Substitutions in an antibody Fv directed at an Lrp/AsnC regulator

The target was an Lrp/AsnC family transcriptional regulator from Candidatus Bathyarchaeota: MPIAFVLINAEIGSEGEVLQALRDIEGIEEAYSVYGVYDIVAKVKAESMDKLKDIVTWRIRRLNKVRSTLTMIVIEEMQR

The starting antibody Fv was: VH: EVQLQQSGTVLARPGASVKMSCKASGYVFAEHDQHWVKQRPGQGLEWIGTIDQQEGFTSYNQKFKGKAKLTAVTSASTAYMEVSSLTNEDSAVYYCTRDEWSGGEVLDYWGQGTSVTVSS VL: DVLMTQTPLSLPVSLGDQASISCRSSQSLKGSTGVNLLEWYLQKPGQSPKLLIYKGSERASGVPDRFSGSGSGTDFTLKISRVEAEDLGVYYCFQGYQKPTFGGGTKLEIK

Here is the predicted structure of the unmutated complex.
Amino acid sequence: MPIAFVLINAEIGSEGEVLQALRDIEGIEEAYSVYGVYDIVAKVKAESMDKLKDIVTWRIRRLNKVRSTLTMIVIEEMQR
Amino acid sequence: EVQLQQSGTVLARPGASVKMSCKASGYVFAEHDQHWVKQRPGQGLEWIGTIDQQEGFTSYNQKFKGKAKLTAVTSASTAYMEVSSLTNEDSAVYYCTRDEWSGGEVLDYWGQGTSVTVSS
Amino acid sequence: DVLMTQTPLSLPVSLGDQASISCRSSQSLKGSTGVNLLEWYLQKPGQSPKLLIYKGSERASGVPDRFSGSGSGTDFTLKISRVEAEDLGVYYCFQGYQKPTFGGGTKLEIK
Repeated sequence: MPIAFVLINAEIGSEGEVLQALRDIEGIEEAYSVYGVYDIVAKVKAESMDKLKDIVTWRIRRLNKVRSTLTMIVIEEMQR
Repeated sequence: EVQLQQSGTVLARPGASVKMSCKASGYVFAEHDQHWVKQRPGQGLEWIGTIDQQEGFTSYNQKFKGKAKLTAVTSASTAYMEVSSLTNEDSAVYYCTRDEWSGGEVLDYWGQGTSVTVSS
Repeated sequence: DVLMTQTPLSLPVSLGDQASISCRSSQSLKGSTGVNLLEWYLQKPGQSPKLLIYKGSERASGVPDRFSGSGSGTDFTLKISRVEAEDLGVYYCFQGYQKPTFGGGTKLEIK
């Protein structure tokens, strides 16, 4: 299943609101508030690349108070 | 001033392809998605697909997957749509429109439309 | 996919009448923050569609205040308090909550 990490910037003071809103989005496995250039990192997993792109475009980027996003598609996961 | 200038009328034969353009001005092209919408004569609006110029993502209405292909040239601020294997059902006006997601408006500016007529 | 149903399909009016157009979605368009991702567009004869209302009830820039949007979740209404000749055309509701879909359209025309 395709996986991506989506970096999210929120309007100032809205970081917590955006983080909580991510809970309602199907396909988001994990989300974290972070310190740095971006405010939130979300791990997105979907049944197809098309579904993954739709989650980013129509669910994450449509959240109130989201200013910008950057999507990083996972190519390979570390093996133990 | 935001403007979306679409390419001119196309007269095409069945089985051909057409590639139409949508040139954007008055805003930073890469910061907004572009949508394409079909309207047959006397019929309603039908969403074809969306392209994210910044990341290159495309999202299609399943009906148009394989029929329409969305591309963009960011340095020219121009979005393109190619419609292939033309039939009479593809005769329509095709609109490009800008997605304004950060302002709460979705399709805030529309091009003038490109008329495609497919005749045998 | 989200189905958008508009009623009526045709709405004959006299100038100065109040008009009301309904849009119903197959699922809620209300996000977790309470925002309804529902828009209304007007397409005048021979023209491109033009945004009237976004977020269910917010008027786009330059739209007269005789246009108002209301509703929430799955049921939305566009009202025109006093119809003018420039208001004639086809009205579409639209959802961008998920992969976009349009309603079937409502033609506002002179009785």

Binder residues are marked HC (heavy chain) or LC (light chain), and unmarked residues belong to the target. Numbering is sequential along each chain. All structures were predicted, and each effect came from comparing modelled interfaces rather than from measurement.

The site centred on a helical stretch bearing Trp58 and the basic Arg59, Arg61 and Arg62. HC His35, HC Thr50 and LC Pro100 surrounded Trp58, while HC Asp33 and HC Asp52 paired with Arg61, and HC Asp99 with Arg62. CDR-H2 reached a strand at Thr71, and the light chain met the acidic Asp24 and Asp54. This design was the first running best.

1. HC Asp33 to Gly, HC Phe57 to Tyr and LC Pro100 to Lys together ranked far lower than the start. The original residues had paired with Arg61, rested on Lys53 and Thr71, and lain against Trp58, respectively. The mutant could not be placed reliably, but removing an acid and adding a lysine plausibly suited the arginine-rich helix poorly.

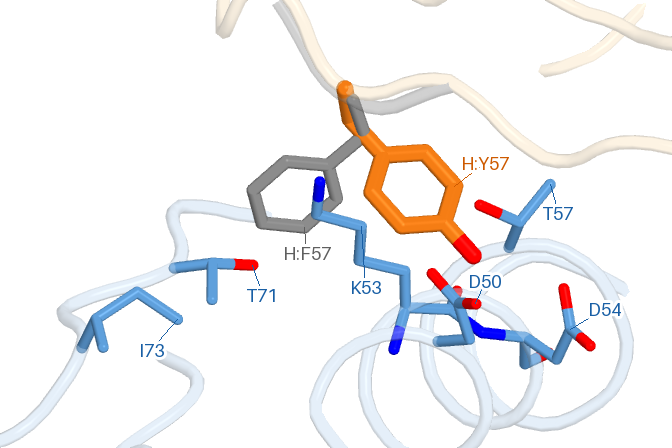
HC Phe57 to Tyr, overlaid on the earlier pose near Lys53, Thr71 and Ile73, with the old side chain gray, the new one orange and target residues blue. Here and below, any dashes link polar atoms that lie close in one sampled model; the description keeps to bonds found in a majority of the models.

2. HC Asp52 to Pro with HC Phe57 to Arg was predicted to be strongly deleterious. These CDR-H2 substitutions removed a salt-bridge partner of Arg61 and put a positive charge where the ring had met Lys53. Repulsion or a proline-distorted loop could have been responsible, although no trustworthy pose emerged to show either.

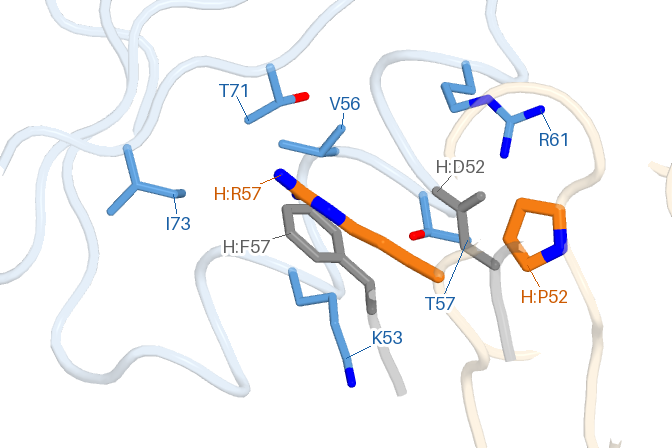
HC Phe57 to Arg and HC Asp52 to Pro, with Lys53, Arg61 and Thr71.

3. With HC Thr50 to Ser and HC Phe57 to His, the modelled interface deteriorated. Serine removed a methyl group from a residue touching Trp58, and histidine offered Lys53 and Thr71 a smaller, more polar ring. Lost nonpolar packing was a possible cause, but the mutant's placement was uncertain.

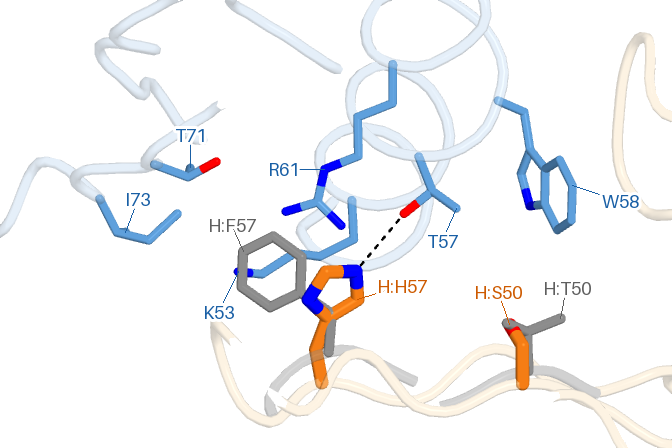
HC Phe57 to His and HC Thr50 to Ser, with Lys53, Trp58 and Thr71.

4. A mutant combining HC His35 to Tyr, HC Glu55 to Asn, LC Lys99 to Trp and LC Pro100 to Leu ranked lower. It enlarged side chains around Trp58, shortened the one hydrogen-bonded to Thr71 and removed the charge facing Asp54. Without a dependable pose, crowding could not be distinguished from lost polar contacts.

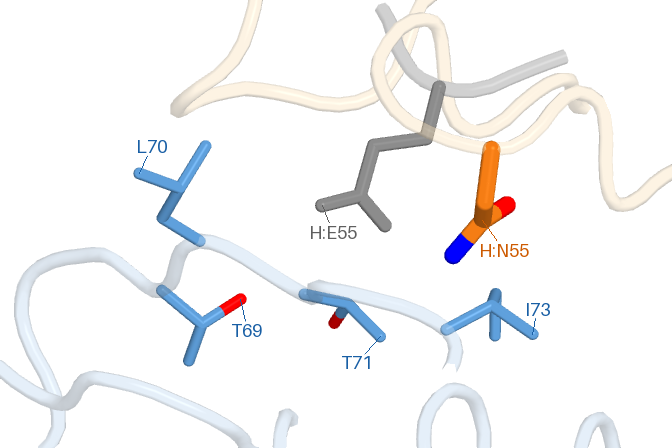
HC Glu55 to Asn, beside Thr69, Leu70 and Thr71.

5. HC Phe57 to Ile plus LC Lys99 to Pro was predicted to be deleterious. Isoleucine kept a hydrophobic group for Lys53 and Thr71, whereas proline could not maintain the salt bridge to Asp54 and might have constrained CDR-L3. The new contacts were unresolved, and neither substitution could be blamed alone.

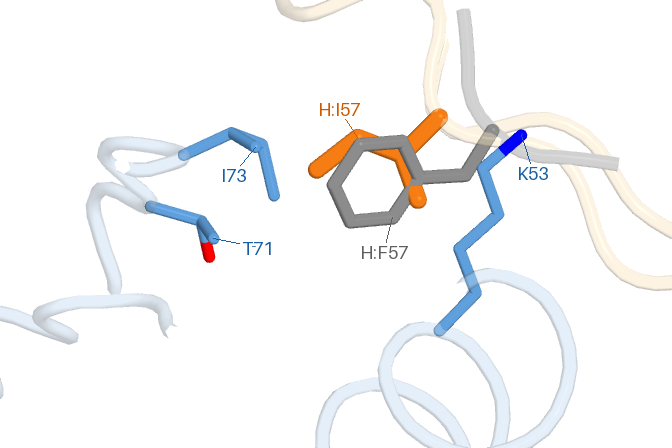
HC Phe57 to Ile, with Lys53, Thr71 and Ile73.

6. After HC Glu55 to Tyr, HC Ser59 to Phe and LC Ser32 to Gln, the modelled interface deteriorated. The original side chains had hydrogen-bonded to Thr71, Asp54 and Asp24, respectively. Their bulkier replacements may have been hard to accommodate together, though the model settled on no reliable arrangement.

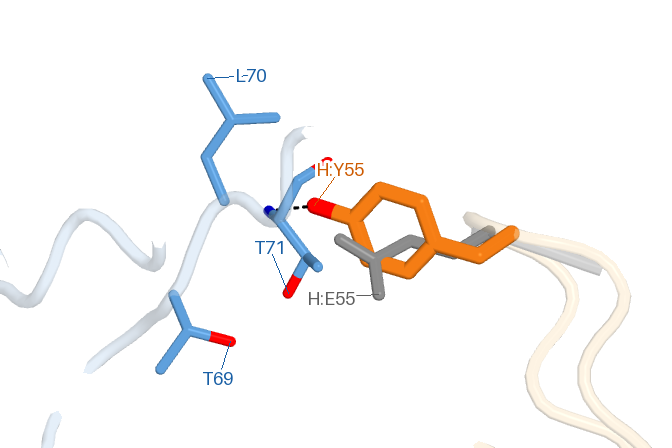
HC Glu55 to Tyr, beside Thr69, Leu70 and Thr71.

7. HC Phe57 to Val with LC Val35 to Met ranked lower. Valine offered less reach toward Lys53 and Thr71, and methionine lengthened a CDR-L1 residue that had only grazed Asn64. The pose was too uncertain to explain the decline.

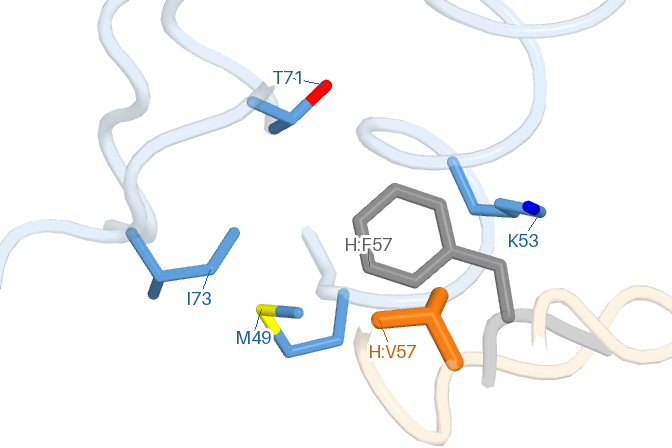
HC Phe57 to Val, with Met49, Lys53, Thr71 and Ile73.

8. The combination of HC Asp33 to Glu, HC Phe57 to Ile and HC Trp101 to Leu was predicted to be deleterious. It preserved charge and hydrophobic character but reshaped every heavy-chain CDR, including the residue lying on Arg61 and Ser68. No reliable contacts were available to identify the cause.

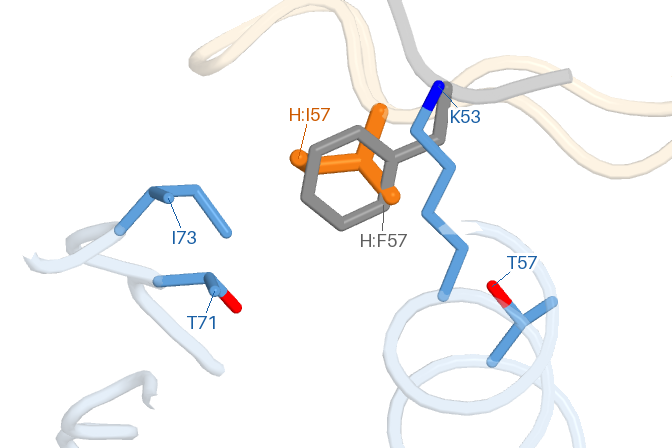
HC Phe57 to Ile, with Lys53, Thr57, Thr71 and Ile73.

9. HC Ser59 to Ala with LC Ser32 to Asn was predicted to be neutral. Alanine gave up the hydrogen bond to Asp54, and asparagine touched Asp24 without hydrogen-bonding to it. LC Lys99 also lost its salt bridge, while LC Leu37 gained packing against Arg62 and LC Tyr97 switched to bonding Arg59 through its own backbone. These changes apparently balanced, and the start remained the running best.

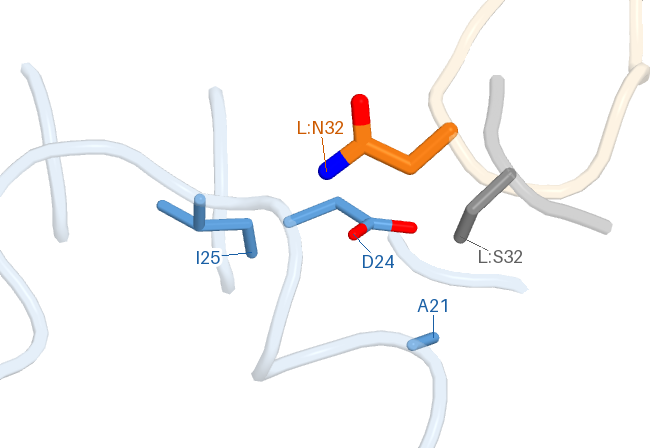
LC Ser32 to Asn, with Ala21, Asp24 and Ile25.

10. With HC Asp33 to Glu, HC Phe57 to Arg, LC Lys55 to Gln and LC Lys99 to Glu, the modelled interface deteriorated sharply. LC Lys55 had only brushed Asn64, but LC Lys99 had paired with Asp54. An acid facing Asp54 and an arginine near Lys53 suggested like-charge repulsion, an inference made without a credible pose.

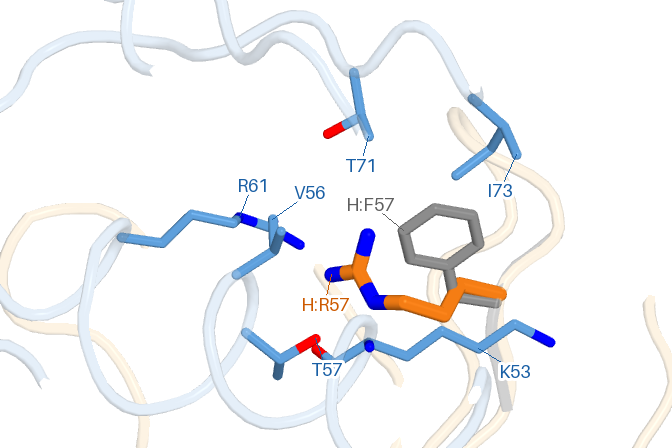
HC Phe57 to Arg, overlaid on the earlier pose near Lys53, Arg61 and Thr71.

11. HC Asp52 to Met, HC Glu55 to Asn and LC Ser32 to Gly ranked about level with the start and were not kept. Methionine replaced the Arg61 salt bridge with packing against Thr57 and Arg61, while the other new residues scarcely reached Thr71 and Asp24. HC Phe57 gained contact with Ile73, and HC Trp101 hydrogen-bonded to the Arg61 backbone. The new contacts seemed to offset the lost ones, suggesting that HC position 52 did not require a charge.

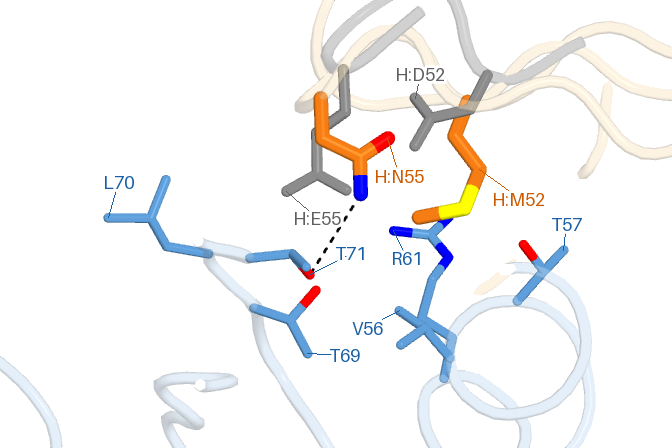
HC Glu55 to Asn and HC Asp52 to Met, with Thr57, Arg61 and Thr71.

12. HC Trp101 to Leu with LC Lys99 to Arg was predicted to be beneficial and became the running best. In CDR-H3, leucine stayed against Arg61 but left Ser68, which HC Gln54 now touched. Arginine preserved the Asp54 salt bridge, and HC Asp52 added packing against Arg61, although LC Ser32 lost its hydrogen bond to Asp24. The smaller leucine may have let its neighbours settle, or arginine's broad charged group may have suited Asp54; the effects were not separated.

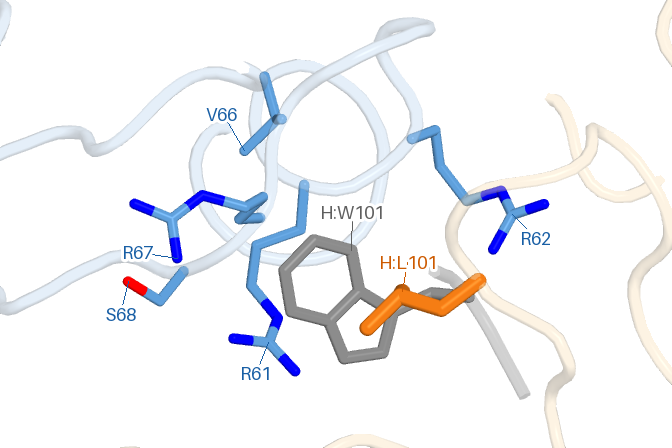
HC Trp101 to Leu, with Arg61, Val66 and Ser68.

13. On this new background, HC Asp52 to Gly, HC Glu55 to Tyr, HC Gly104 to Ser and HC Val106 to Leu ranked lower. Glycine abandoned Arg61, which also lost its hydrogen bond from HC Gln54. Tyrosine held the Thr71 backbone but lacked glutamate's contacts with Thr69 and Leu70. In CDR-H3, serine found no lasting partner and leucine met Arg62 as valine had, so the CDR-H2 losses were the likelier cause, despite some gains nearby.

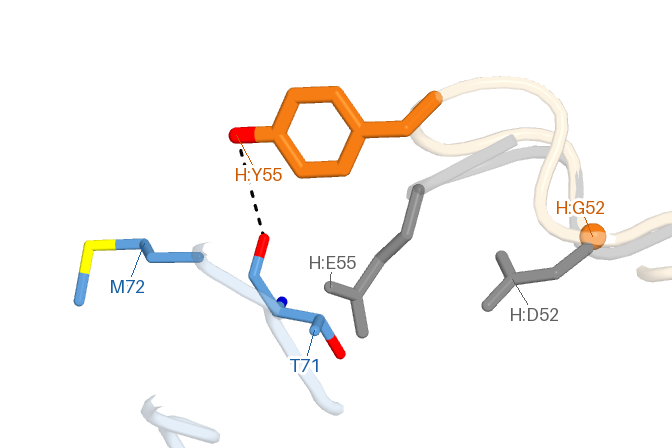
HC Glu55 to Tyr and HC Asp52 to Gly, with Thr71 and Met72 and the old binder overlaid on the new pose.

14. With HC Glu55 to Asp, HC Phe57 to Ile, LC Thr33 to Gln and LC Gly96 to Ser, the modelled interface improved greatly, and all four were carried forward. Where threonine had made no stable contact, the longer glutamine reached from CDR-L1 to Ala21, Leu63 and Asn64 and hydrogen-bonded to the Asn64 backbone. Aspartate kept the Thr71 backbone bond while shedding glutamate's other contacts, isoleucine lay against Lys53, Thr71 and Ile73, and serine only skimmed Trp58 and Arg62. LC Lys55 also gained a hydrogen bond to Asn64. The new light-chain foothold was an attractive explanation, but no mutant isolated it.

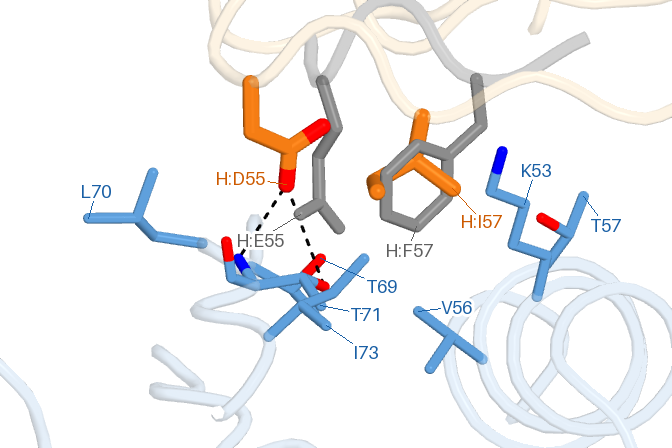
HC Glu55 to Asp and HC Phe57 to Ile, with Lys53, Thr69, Thr71 and Ile73.

15. HC Asp33 to Gln, LC Gln33 to Ala and LC Tyr97 to Asp were together predicted to be deleterious. The uncharged glutamine touched Arg61 without a salt bridge, alanine lost the patch around Leu63 and Asn64, and LC Lys55 lost its Asn64 hydrogen bond. The aspartate in CDR-L3 traded packing against Arg59 for a salt bridge, which evidently did not make up the difference.

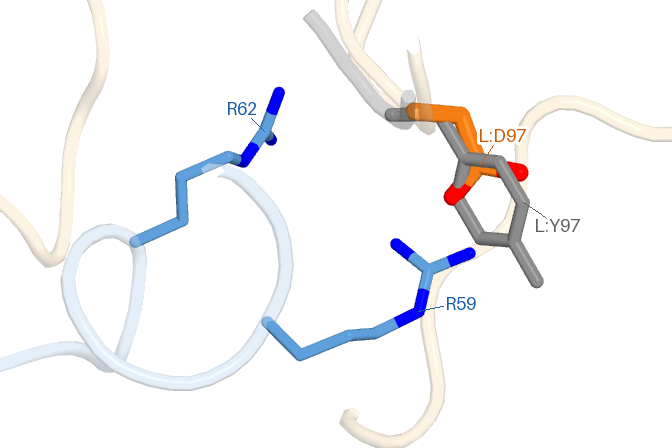
LC Tyr97 to Asp, with Arg59 and Arg62.

16. HC Asp33 to Glu with HC Asp52 to Leu was predicted to be neutral, leaving the running best unchanged. The longer acid in CDR-H1 reached Arg62 as well as Arg61, while leucine kept the packing against Arg61 but surrendered the salt bridge. Charge pairing seemed to have been redistributed with little net effect.

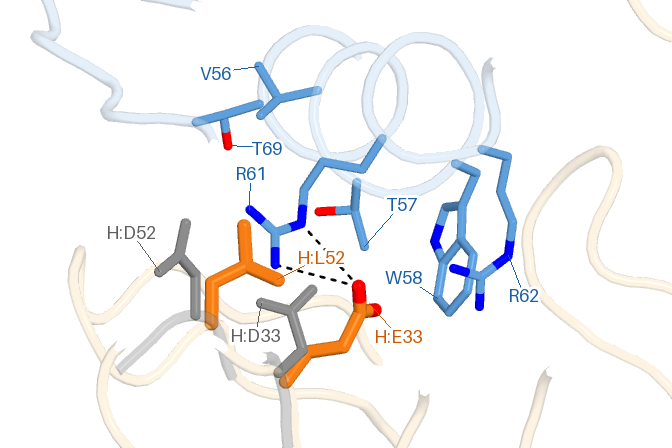
HC Asp33 to Glu and HC Asp52 to Leu, with Trp58, Arg61 and Arg62.

17. HC Asp33 to Glu and HC Asp52 to Leu, now joined by LC Ser32 to Val, ranked higher and became the running best. The heavy-chain pair made the same contacts as in the previous mutant, so the comparison pointed to valine, at least on this background. Serine had hovered at the edge of Ala21, Asp24, Ile25 and Leu63, whereas valine sat against Asp24 and Ile25, probably because its branched nonpolar side chain filled that surface better. LC Ser96 also engaged Trp58 and hydrogen-bonded to Arg62.

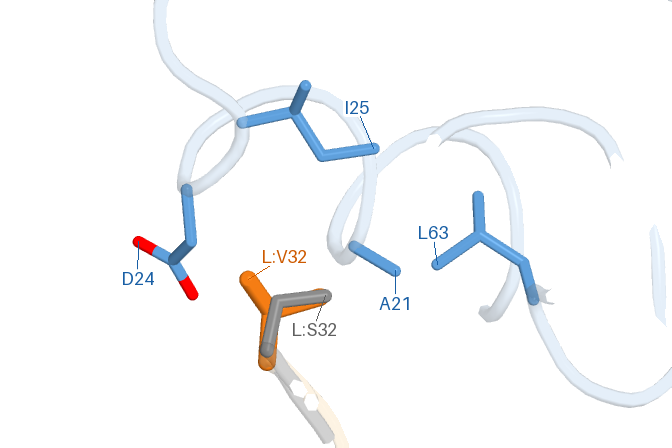
LC Ser32 to Val, with Ala21, Asp24, Ile25 and Leu63.

18. HC Ser59 to Asp, LC Val35 to Gly and LC Gln98 to Asn left the ranking essentially unchanged and were not kept. Aspartate retained the hydrogen bond to Trp58 but lost the one to Asp54 and approached the like-charged Asp50. New hydrogen bonds from the HC Thr58 backbone to Lys53 and from LC Arg99 to the Asp50 backbone may have compensated. The substituted light-chain positions had little target contact before or after.

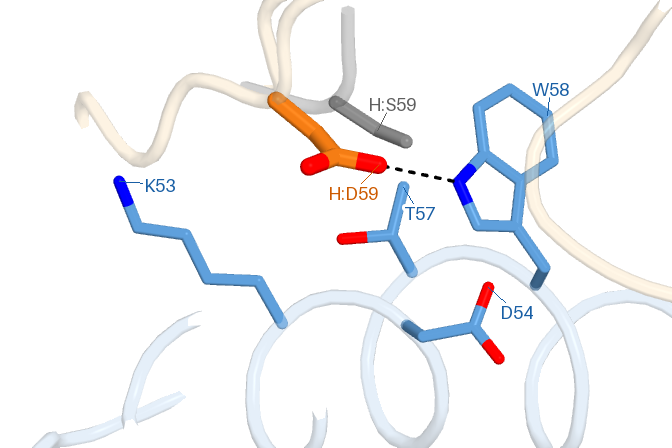
HC Ser59 to Asp, with Lys53, Asp54, Thr57 and Trp58.

The overall best was mutant 17, which also carried the substitutions of mutants 12 and 14. It ranked far higher than the start and had a confidently predicted interface.

Its sequence was: VH: EVQLQQSGTVLARPGASVKMSCKASGYVFAEHEQHWVKQRPGQGLEWIGTILQQDGITSYNQKFKGKAKLTAVTSASTAYMEVSSLTNEDSAVYYCTRDELSGGEVLDYWGQGTSVTVSS VL: DVLMTQTPLSLPVSLGDQASISCRSSQSLKGVQGVNLLEWYLQKPGQSPKLLIYKGSERASGVPDRFSGSGSGTDFTLKISRVEAEDLGVYYCFQSYQRPTFGGGTKLEIK

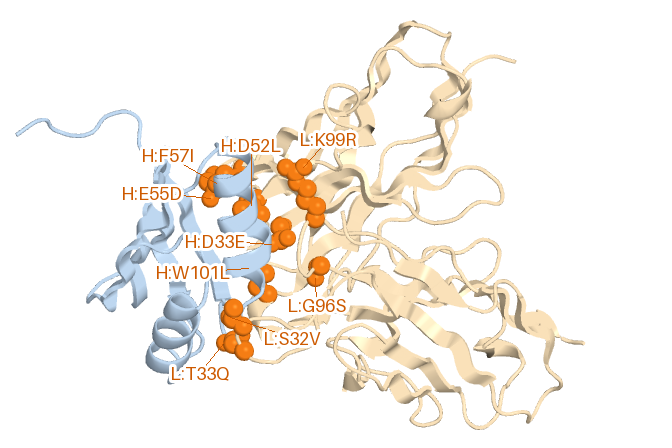
The whole final complex, with the target pale blue, the binder pale orange and side chains that differ from the start as orange spheres.

At the centre of the site, the predictions favored acids facing Arg61 and Arg62, supplied by HC Glu33 and HC Asp99, with HC Leu52 and HC Leu101 lying along Arg61. Trp58 stayed enclosed by HC His35, HC Trp47, HC Thr50 and LC Pro100, joined by the small LC Ser96. The target's acids met positive partners, LC Arg99 at Asp54 and HC Lys65 at Asp50.

On the strand side, the favored design offered a hydrogen-bonding HC Asp55 to Thr71 and a hydrophobic HC Ile57 to Lys53 and Thr71. On the light-chain side, it placed the nonpolar LC Val32 against Asp24 and Ile25, and the long amide of LC Gln33 at the Asn64 backbone.

The predictions disfavored combinations that removed the acid at HC position 33, put arginine at HC position 57, took the positive charge from LC position 99, or replaced HC His35, HC Thr50 or LC Pro100 beside Trp58. These warnings all came from grouped substitutions, and context mattered: HC Phe57 to Ile, HC Trp101 to Leu and HC Asp33 to Glu ranked lower together on the starting design, yet all belonged to the best one.